Client: The site on this YpoC-like domain-containing protein from Bacillaceae is largely a helical face, with alanines, an isoleucine and tyrosines set among lysines and glutamates. How does a binder cover the nonpolar surface while accommodating those charges?

The target is: MSRFHTDLFQAWKKKSPEIGLLFREKKYQQAVSPMQSNLKQFKQALALLNGTDESVLDVNTLKHKPINVVERMLYIEENLSQYHAFIQLQALYEELEKLYAKVAILEAYQE

The starting design, an 81-residue minibinder, is: SEERDEIVLDAIKMLQDIFFDVIENADEESEEEIEERLLDILDAAELLRRIIKNNGVSPELLEQLEELIRSIREYLRRRQQ

Predicted structure:
């Protein structure tokens, strides 16, 4: 199974509506834990895309990453109970999933 | 190869899932945001098509990718009317 065949995006797609509901019902503090877990999962997926491990992840050196990902991840980490951080996390996951599709093909065909 | 075909199928499904997610939630976002996201998906799909055509893939997978591209373009066209 290639490193591009990962369950992390399906896990995100299952959880994001639940997080969205917490924000719609103004349960901001209840969103903190799932937001933090899914940010960690995003970092795992980012590391996996680049063939590295989250524990030694140096985002500035990564070959494949969303634009401004360091600043965006820091914003989310500092604002876990904020709706705008949830919107940013959704955008990051979507951008990363598109990168997965592109990178998997590029590496399989080595162009 | 069978390994390459599996990778291509997975990539098509990933882009397709993103496309469906975008249009399912379109009412909650601005027209500009939806268009930007769809054009980004289309750009990725067109890149995949170029690579696959240059290197070969099963006709069934190429057809699936063409159907995805056509669907995205049709949706974009309808929203511009």
């Amino acid at each position: 199974m290639s490193r591009f065949h990962t369950d992390l995006f399906q896990a995100w797609k299952k959880k994001s509506p639940e997080i969205g509901l917490l924000f719609r019902e103004k349960k901001y503090q209840q969103a903190v834990s799932p937001m933090q877990s899914n940010l960690k999962q995003f970092k795992q997926a980012l590391a996996l895309l680049n063939g590295t491990d989250e524990s030694v992840l140096d985002v500035n050196t990564l070959k494949h990453k969303p634009i401004n990902v360091v600043e965006r991840m820091l914003y989310i980490e500092e604002n876990l109970s904020q709706y705008h951080a949830f919107i940013q996390l959704q955008a990051l996951y979507e951008e990363l999933e598109k990168l997965y599709a592109k990178v998997a093909i590029l590496e399989a065909y080595q162009e | 190869s069978e390994e390459r075909d599996e990778i291509v199928l997975d990539a098509i499904k990933m882009l397709q899932d993103i496309f469906f997610d975008v249009i399912e939630n379109a009412d909650e976002e601005s027209e500009e945001e939806i268009e930007e996201r769809l054009l980004d998906i289309l750009d990725a799909a067109e890149l995949l098509r170029r690579i696959i055509k240059n290197n070969g893939v099963s006709p069934e997978l190429l057809e699936q990718l063409e159907e995805l591209i056509r669907s995205i373009r049709e949706y974009l066209r309808r929203r511009q009317q």

Consultant: It lays two helices against that face. All structures and outcomes here are computed predictions, not measurements, and real binding may differ. Each trial is compared with the working design, the best so far. Substitutions are always in the binder, and residues numbered above 81 are always the target's.

Client: The first trial combines I18L, D21S and I51V. On the first helix, I18 lies against E94, E97 and K98, while D21 has no lasting contact. On the second, I51 meets I105, L106 and Y109. Is the prediction better, worse or a tie?

Consultant: Far worse. L18 keeps the same partners, but V51 no longer reaches L106, and binder L15 loses K98. Looser packing may contribute, though these modest changes hardly explain so large a drop.

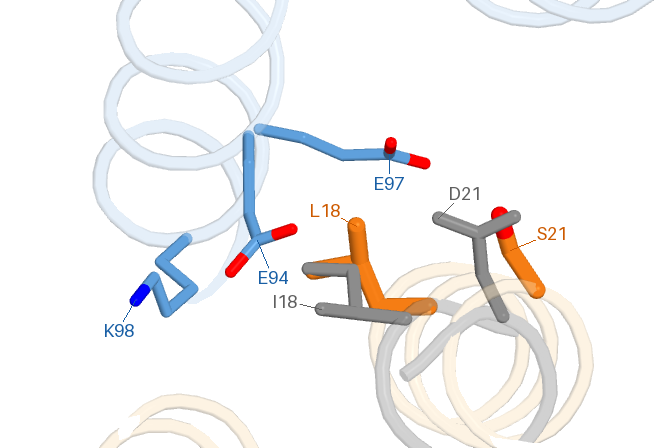
I18L and D21S near target E94, E97 and K98, with old side chains gray, new ones orange and target residues blue. Dashes in these pictures mark polar contacts in a single prediction; the text goes by what most predictions agree on, which may be fewer bonds.

Client: Take V8F with A11P, both in the first helix. V8 touches I105 and Y109, and A11 touches A101 and I105. Might this variant be expected to bind more poorly?

Consultant: Yes, much more poorly, and no reliable binding arrangement emerges. Proline lacks the backbone NH that a helix needs, and phenylalanine adds bulk, so either could be responsible.

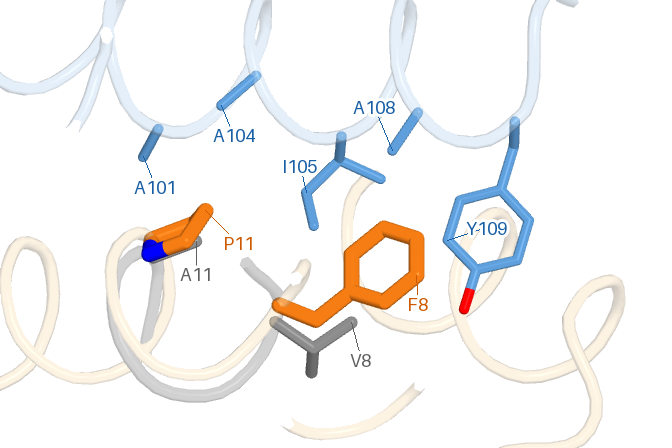
A11P and V8F laid onto the earlier design's pose, beside target A101, I105 and Y109.

Client: What about I18S with A44G? I18 spans E94, E97 and K98, and A44, on the second helix, rests on K102. Is predicted binding intact?

Consultant: No, it is severely impaired. S18 only grazes K98, and G44 makes no consistent contact. Both remove carbon that probably covers the nonpolar stems of those charged side chains, and glycine may also loosen the helix.

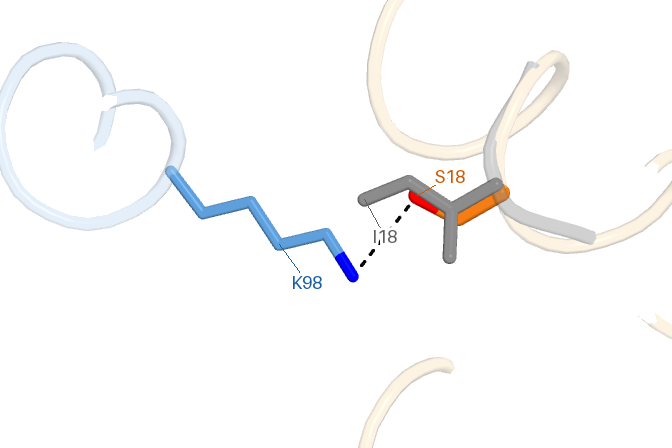
I18S near target K98, with the old binder laid onto the new pose.

Client: Consider E3R, D21S and A44L. Neither E3 nor D21 holds a contact, while A44 touches K102. Keep or toss, on predicted binding?

Consultant: Keep; it improves, and all three enter the working design. L44 reaches both K98 and K102, the new arginine brushes the target's M1 and S2, and S21 still has no regular partner. Leucine lying along two lysine stems is a plausible gain, but its share isn't isolated.

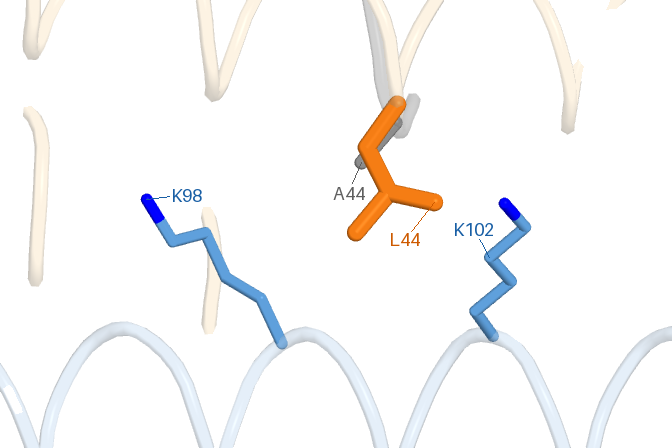
A44L beside target K98 and K102.

Client: Now E6D, D40A and L44N. E6 skims the target's R3, D40 on the second helix forms a salt bridge with K98, and L44 covers K98 and K102. Does this impair predicted binding?

Consultant: Yes, badly. D6 loses its faint contact, and A40 touches K98 without pairing its charge. N44 hydrogen-bonds to the K98 backbone but gives up K102. The new bond apparently cannot repay the combined loss of salt bridge and nonpolar cover.

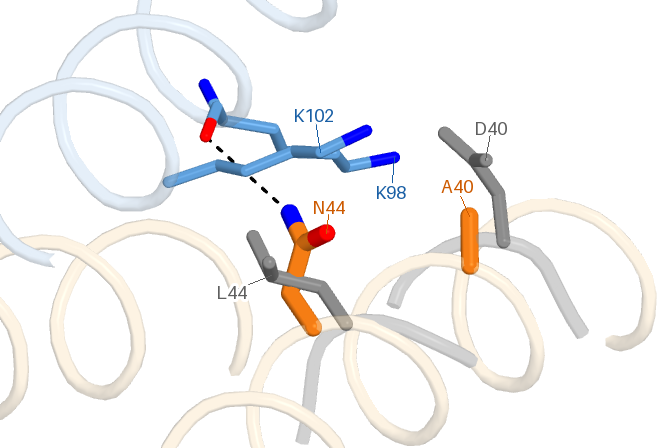
L44N and D40A beside target K98 and K102.

Client: N55, in the loop after the second helix, rests on Y109. Does the N55K variant lose predicted affinity?

Consultant: No, it gains, so K55 joins the working design. Lysine stays against Y109 and adds a salt bridge with E111, the target's C-terminal residue. Positive charge near that acidic end likely explains the benefit.

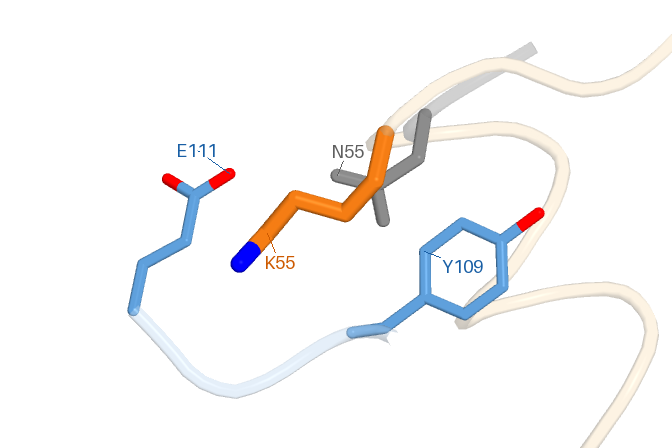
N55K beside target Y109 and E111.

Client: How would you rate I18Y, replacing the isoleucine that sits against E94, E97 and K98?

Consultant: Far worse, by prediction. Y18 hydrogen-bonds to E94 and keeps K98, but loses E97. The binder shifts, and its R4 trades A108 and Y109 for E111. The ring seems too large to fit where isoleucine does.

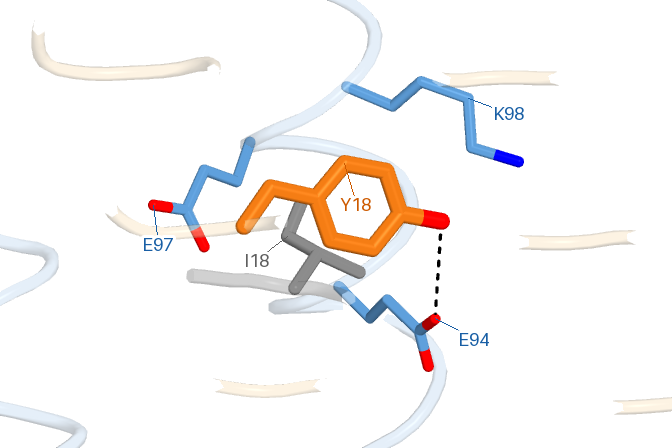
I18Y among target E94, E97 and K98.

Client: Suppose we combine A11L, I18L and R37D. A11 faces A101 and I105, I18 has its usual partners, and R37 on the second helix pairs with E94. Should we expect poorer binding?

Consultant: Yes, poorer binding is expected. The pose moves, with L11 meeting the target's M1, A104 and I105, and L18 losing E94. D37 bridges to K98 but puts negative charge beside E94. Crowding and repulsion are both plausible causes.

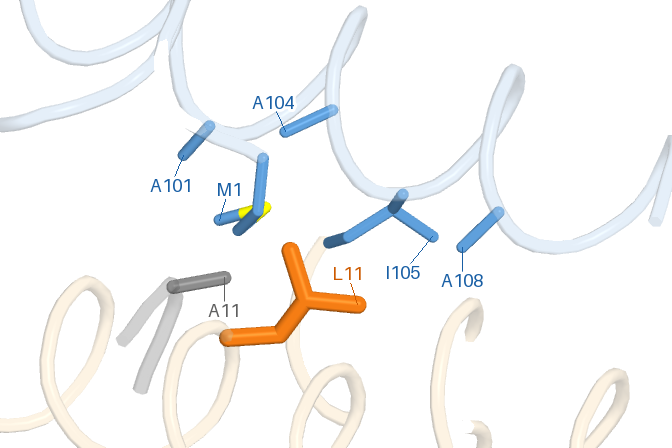
A11L amid target M1, A101, A104 and I105.

Client: Do I7L and L48A leave binding intact? I7, on the first helix, contacts A104, I105 and A108, and L48, on the second, contacts I105.

Consultant: Yes, and they are predicted to improve it, so both are carried forward. L7 meets the target's F4, E107, A108 and E111, while A48 still touches I105. Binder R3 and R4 now engage E111, with R4 hydrogen-bonding to its backbone, although R4 and V8 leave Y109. The pair may seat the first helix better against the target's two ends.

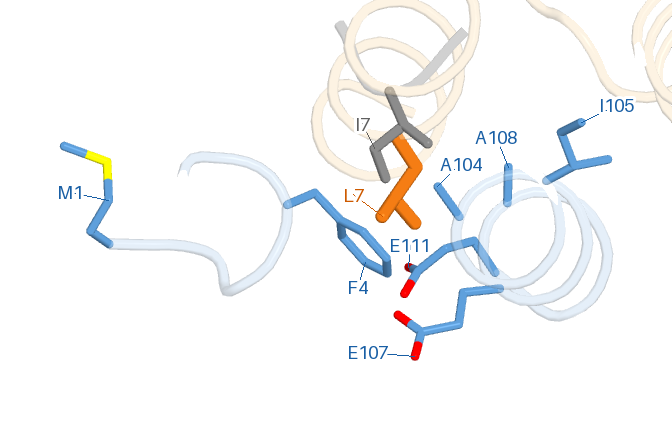
I7L near target F4, E107, A108 and E111.

Client: L7I with I18A alters the leucine touching the target's F4, E107, A108 and E111, and the isoleucine touching E94, E97 and K98. Is that one to keep?

Consultant: Toss it; predicted binding worsens. I7 contacts the target's S2, A104 and A108, binder R3 and R4 release E111, and A18 scarcely reaches E97 and K98. Both ends of the helix lose contacts, so either substitution could matter.

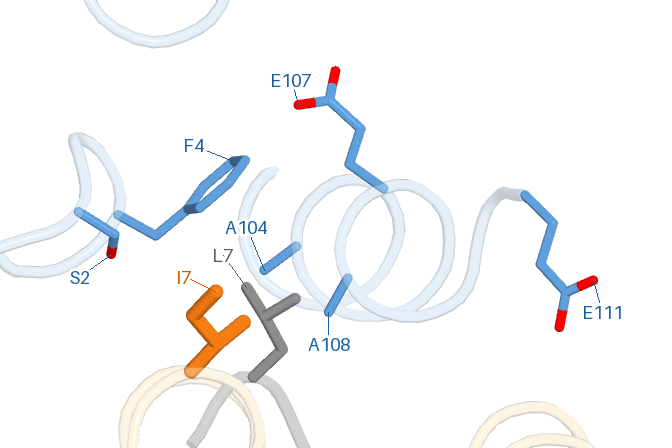
L7I near target S2, F4, A104 and A108.

Client: D40 lies against K98 and pairs with its charge. Does D40E impair binding?

Consultant: No, predicted binding is about the same, and the working design retains D40. Glutamate preserves both the packing and the salt bridge. Flexible lysine can presumably meet an acid of either length.

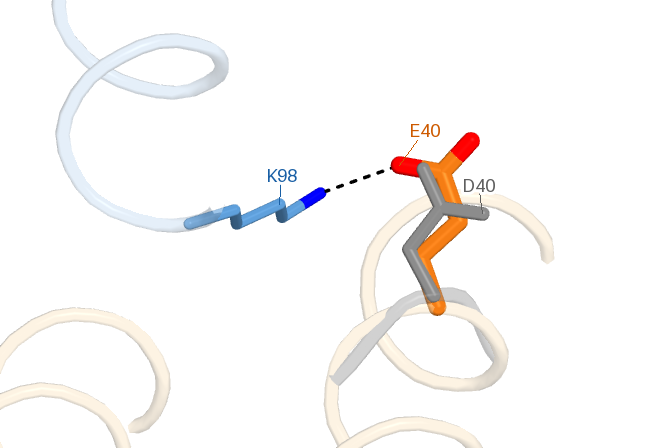
D40E beside target K98.

Client: Take D10Y, M14I and I51L. On the target, D10 touches F4 and hydrogen-bonds to H5, M14 contacts F4, Y100 and A101, and I51 covers I105 and Y109. Is affinity lost?

Consultant: No, predicted affinity is roughly preserved, and the working design stands. Y10 spreads over the target's F4, H5, T6, Y100 and A104 but lacks the hydrogen bond. I14 exchanges the target's F4 for E97, and L51 loses I105. Gains and losses may cancel.

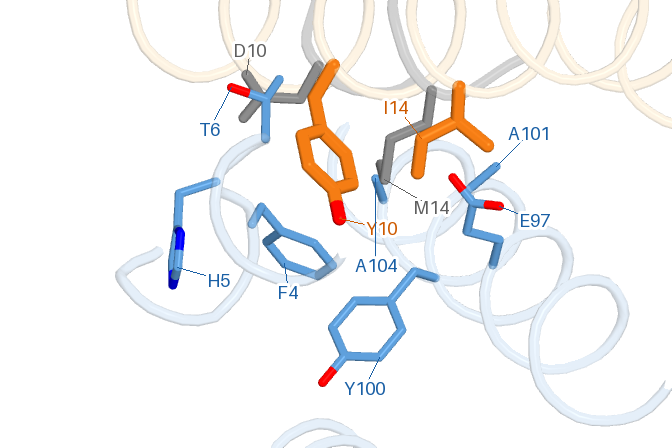
D10Y and M14I near target F4, H5, E97, Y100 and A101.

Client: And M14T, at the methionine contacting the target's F4, Y100 and A101: better, worse or level?

Consultant: Worse, in the prediction. T14 touches E97 and A101 but neither aromatic ring. Isoleucine, albeit with other substitutions, still reaches Y100, so threonine is probably too small and polar here.

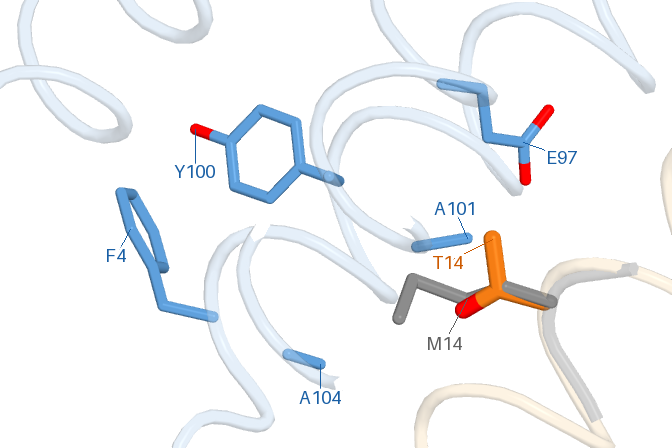
M14T near target F4, E97, Y100 and A101.

Client: Might L7F with I18V bind more poorly? L7 sits against the target's F4, E107, A108 and E111, and I18 against E94, E97 and K98.

Consultant: No, predicted binding is similar, and neither is adopted. F7 exchanges E111 for the target's S2 and keeps the rest. V18 retains all three partners, perhaps because valine, like isoleucine, branches right beside the backbone.

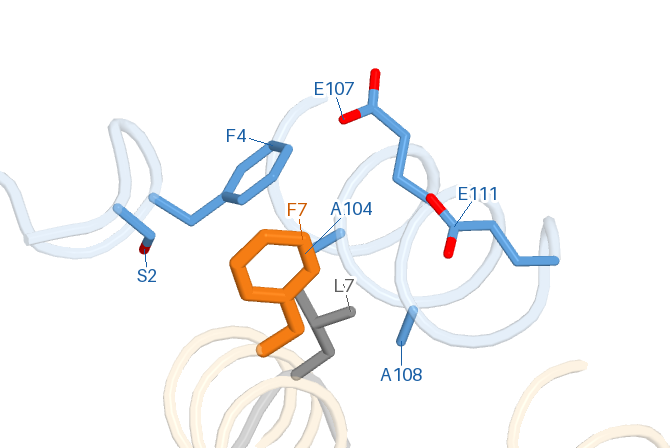
L7F near target S2, F4, E107 and A108.

Client: D17, in the first helix, sits near the like-charged E97. R37 forms a salt bridge with E94 and a backbone hydrogen bond with K98. Does binding survive D17P with R37H unharmed?

Consultant: No, it is predicted to weaken. P17 just grazes the target's K13, while H37 hydrogen-bonds to K98 but abandons E94. Binder E29 also comes close to E94. The lost charge pair, helix strain from proline, or both may outweigh any relief of repulsion at E97.

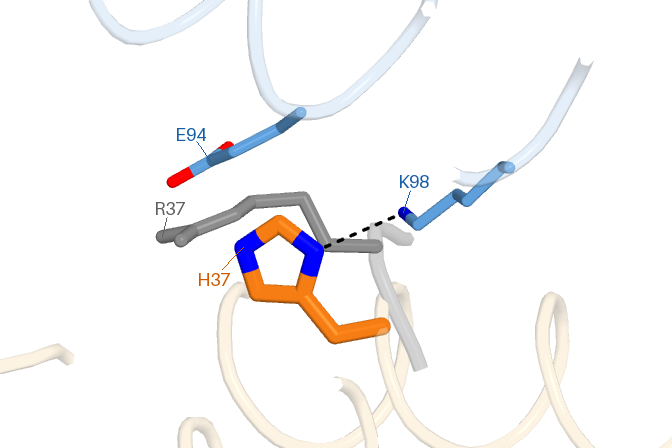
R37H near target E94 and K98.

Client: A11 now touches only I105, and V22, further along that helix, skims E94. Would you keep A11F with V22T?

Consultant: No, predicted binding worsens. F11 adds A101, and T22 has no dependable contact. The binder shifts, and its R3 and R4 lose E111, which suggests that the ring displaces the helix.

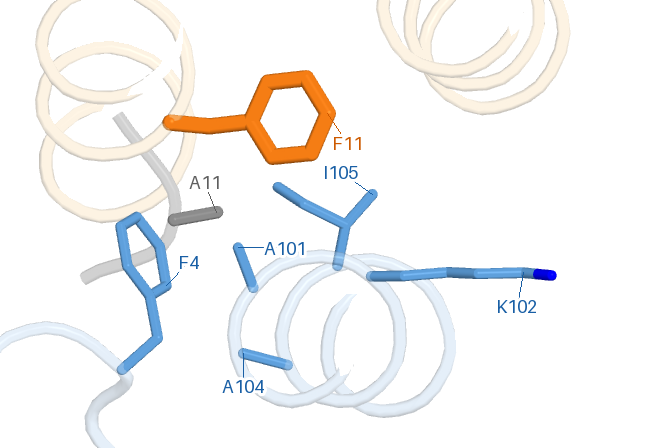
A11F near target A101 and I105.

Client: Does A11L alone, at that alanine facing I105, impair binding?

Consultant: Yes, impairment is predicted. L11 also adds A101, and again the pose shifts and binder R3 and R4 lose E111. This isolates position 11, where there appears to be little room for a large side chain.

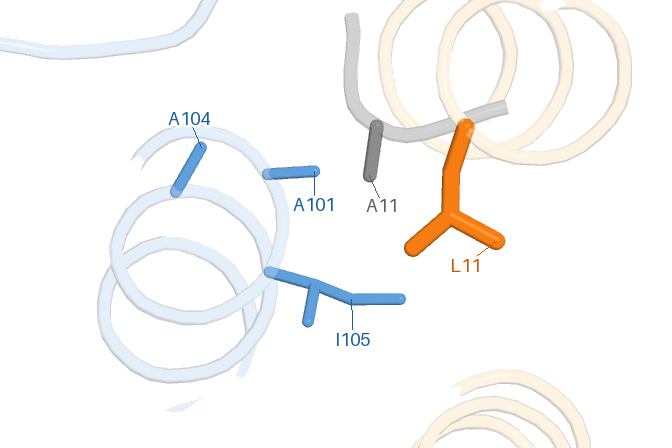
A11L near target A101, A104 and I105.

Client: Does L7K cost affinity, given the leucine's contacts with the target's F4, E107, A108 and E111?

Consultant: Yes, predicted affinity falls. K7 keeps A108 and forms a salt bridge with E107, but loses the target's F4 and E111, and the binder's hold on E111 through R3 and R4 weakens. Nonpolar packing seems more valuable here than a charge pair.

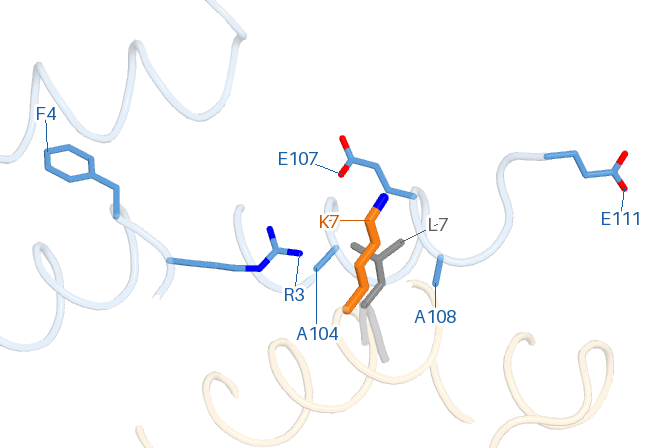
L7K near target F4, E107, A108 and E111.

Client: Which design comes out best overall?

Consultant: The one carrying E3R, I7L, D21S, A44L, L48A and N55K. It is predicted to bind far better than the start, with a confidently modelled interface. Its R3 forms salt bridges with E107 and E111, while K55 rests on Y109 without its earlier salt bridge.

Its sequence is: SERRDELVLDAIKMLQDIFFSVIENADEESEEEIEERLLDILDLAELARRIIKNKGVSPELLEQLEELIRSIREYLRRRQQ

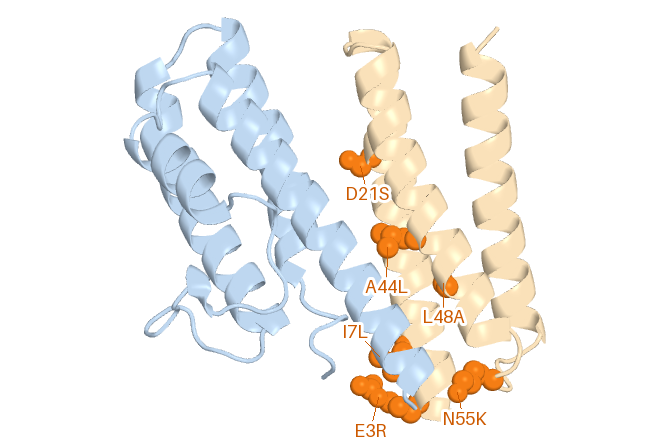
The final complex, with the target pale blue, the binder pale orange and side chains that differ from the start as orange spheres.

Client: So what does this target want from a binder?

Consultant: The predictions favor nonpolar side chains of well-matched size along the first helix: leucine, or perhaps phenylalanine, at 7 against the target's F4 and A108; a small alanine at 11 facing I105; methionine or possibly isoleucine at 14 reaching Y100; and isoleucine or possibly valine at 18 across E94, E97 and K98. On the second helix, they favor L44 along the lysine stems and I51 over I105 and Y109.

Around these, they favor complementary charge: R37 for E94, either acid at 40 for K98, and basic residues at 3, 4 and 55 toward the acidic C-terminal end. Several preferences rest on combined substitutions and remain tentative. The predictions argue against bulk at 11, a tyrosine or very small residue at 18, proline within the first helix, and giving up well-fitted packing for a single new polar bond.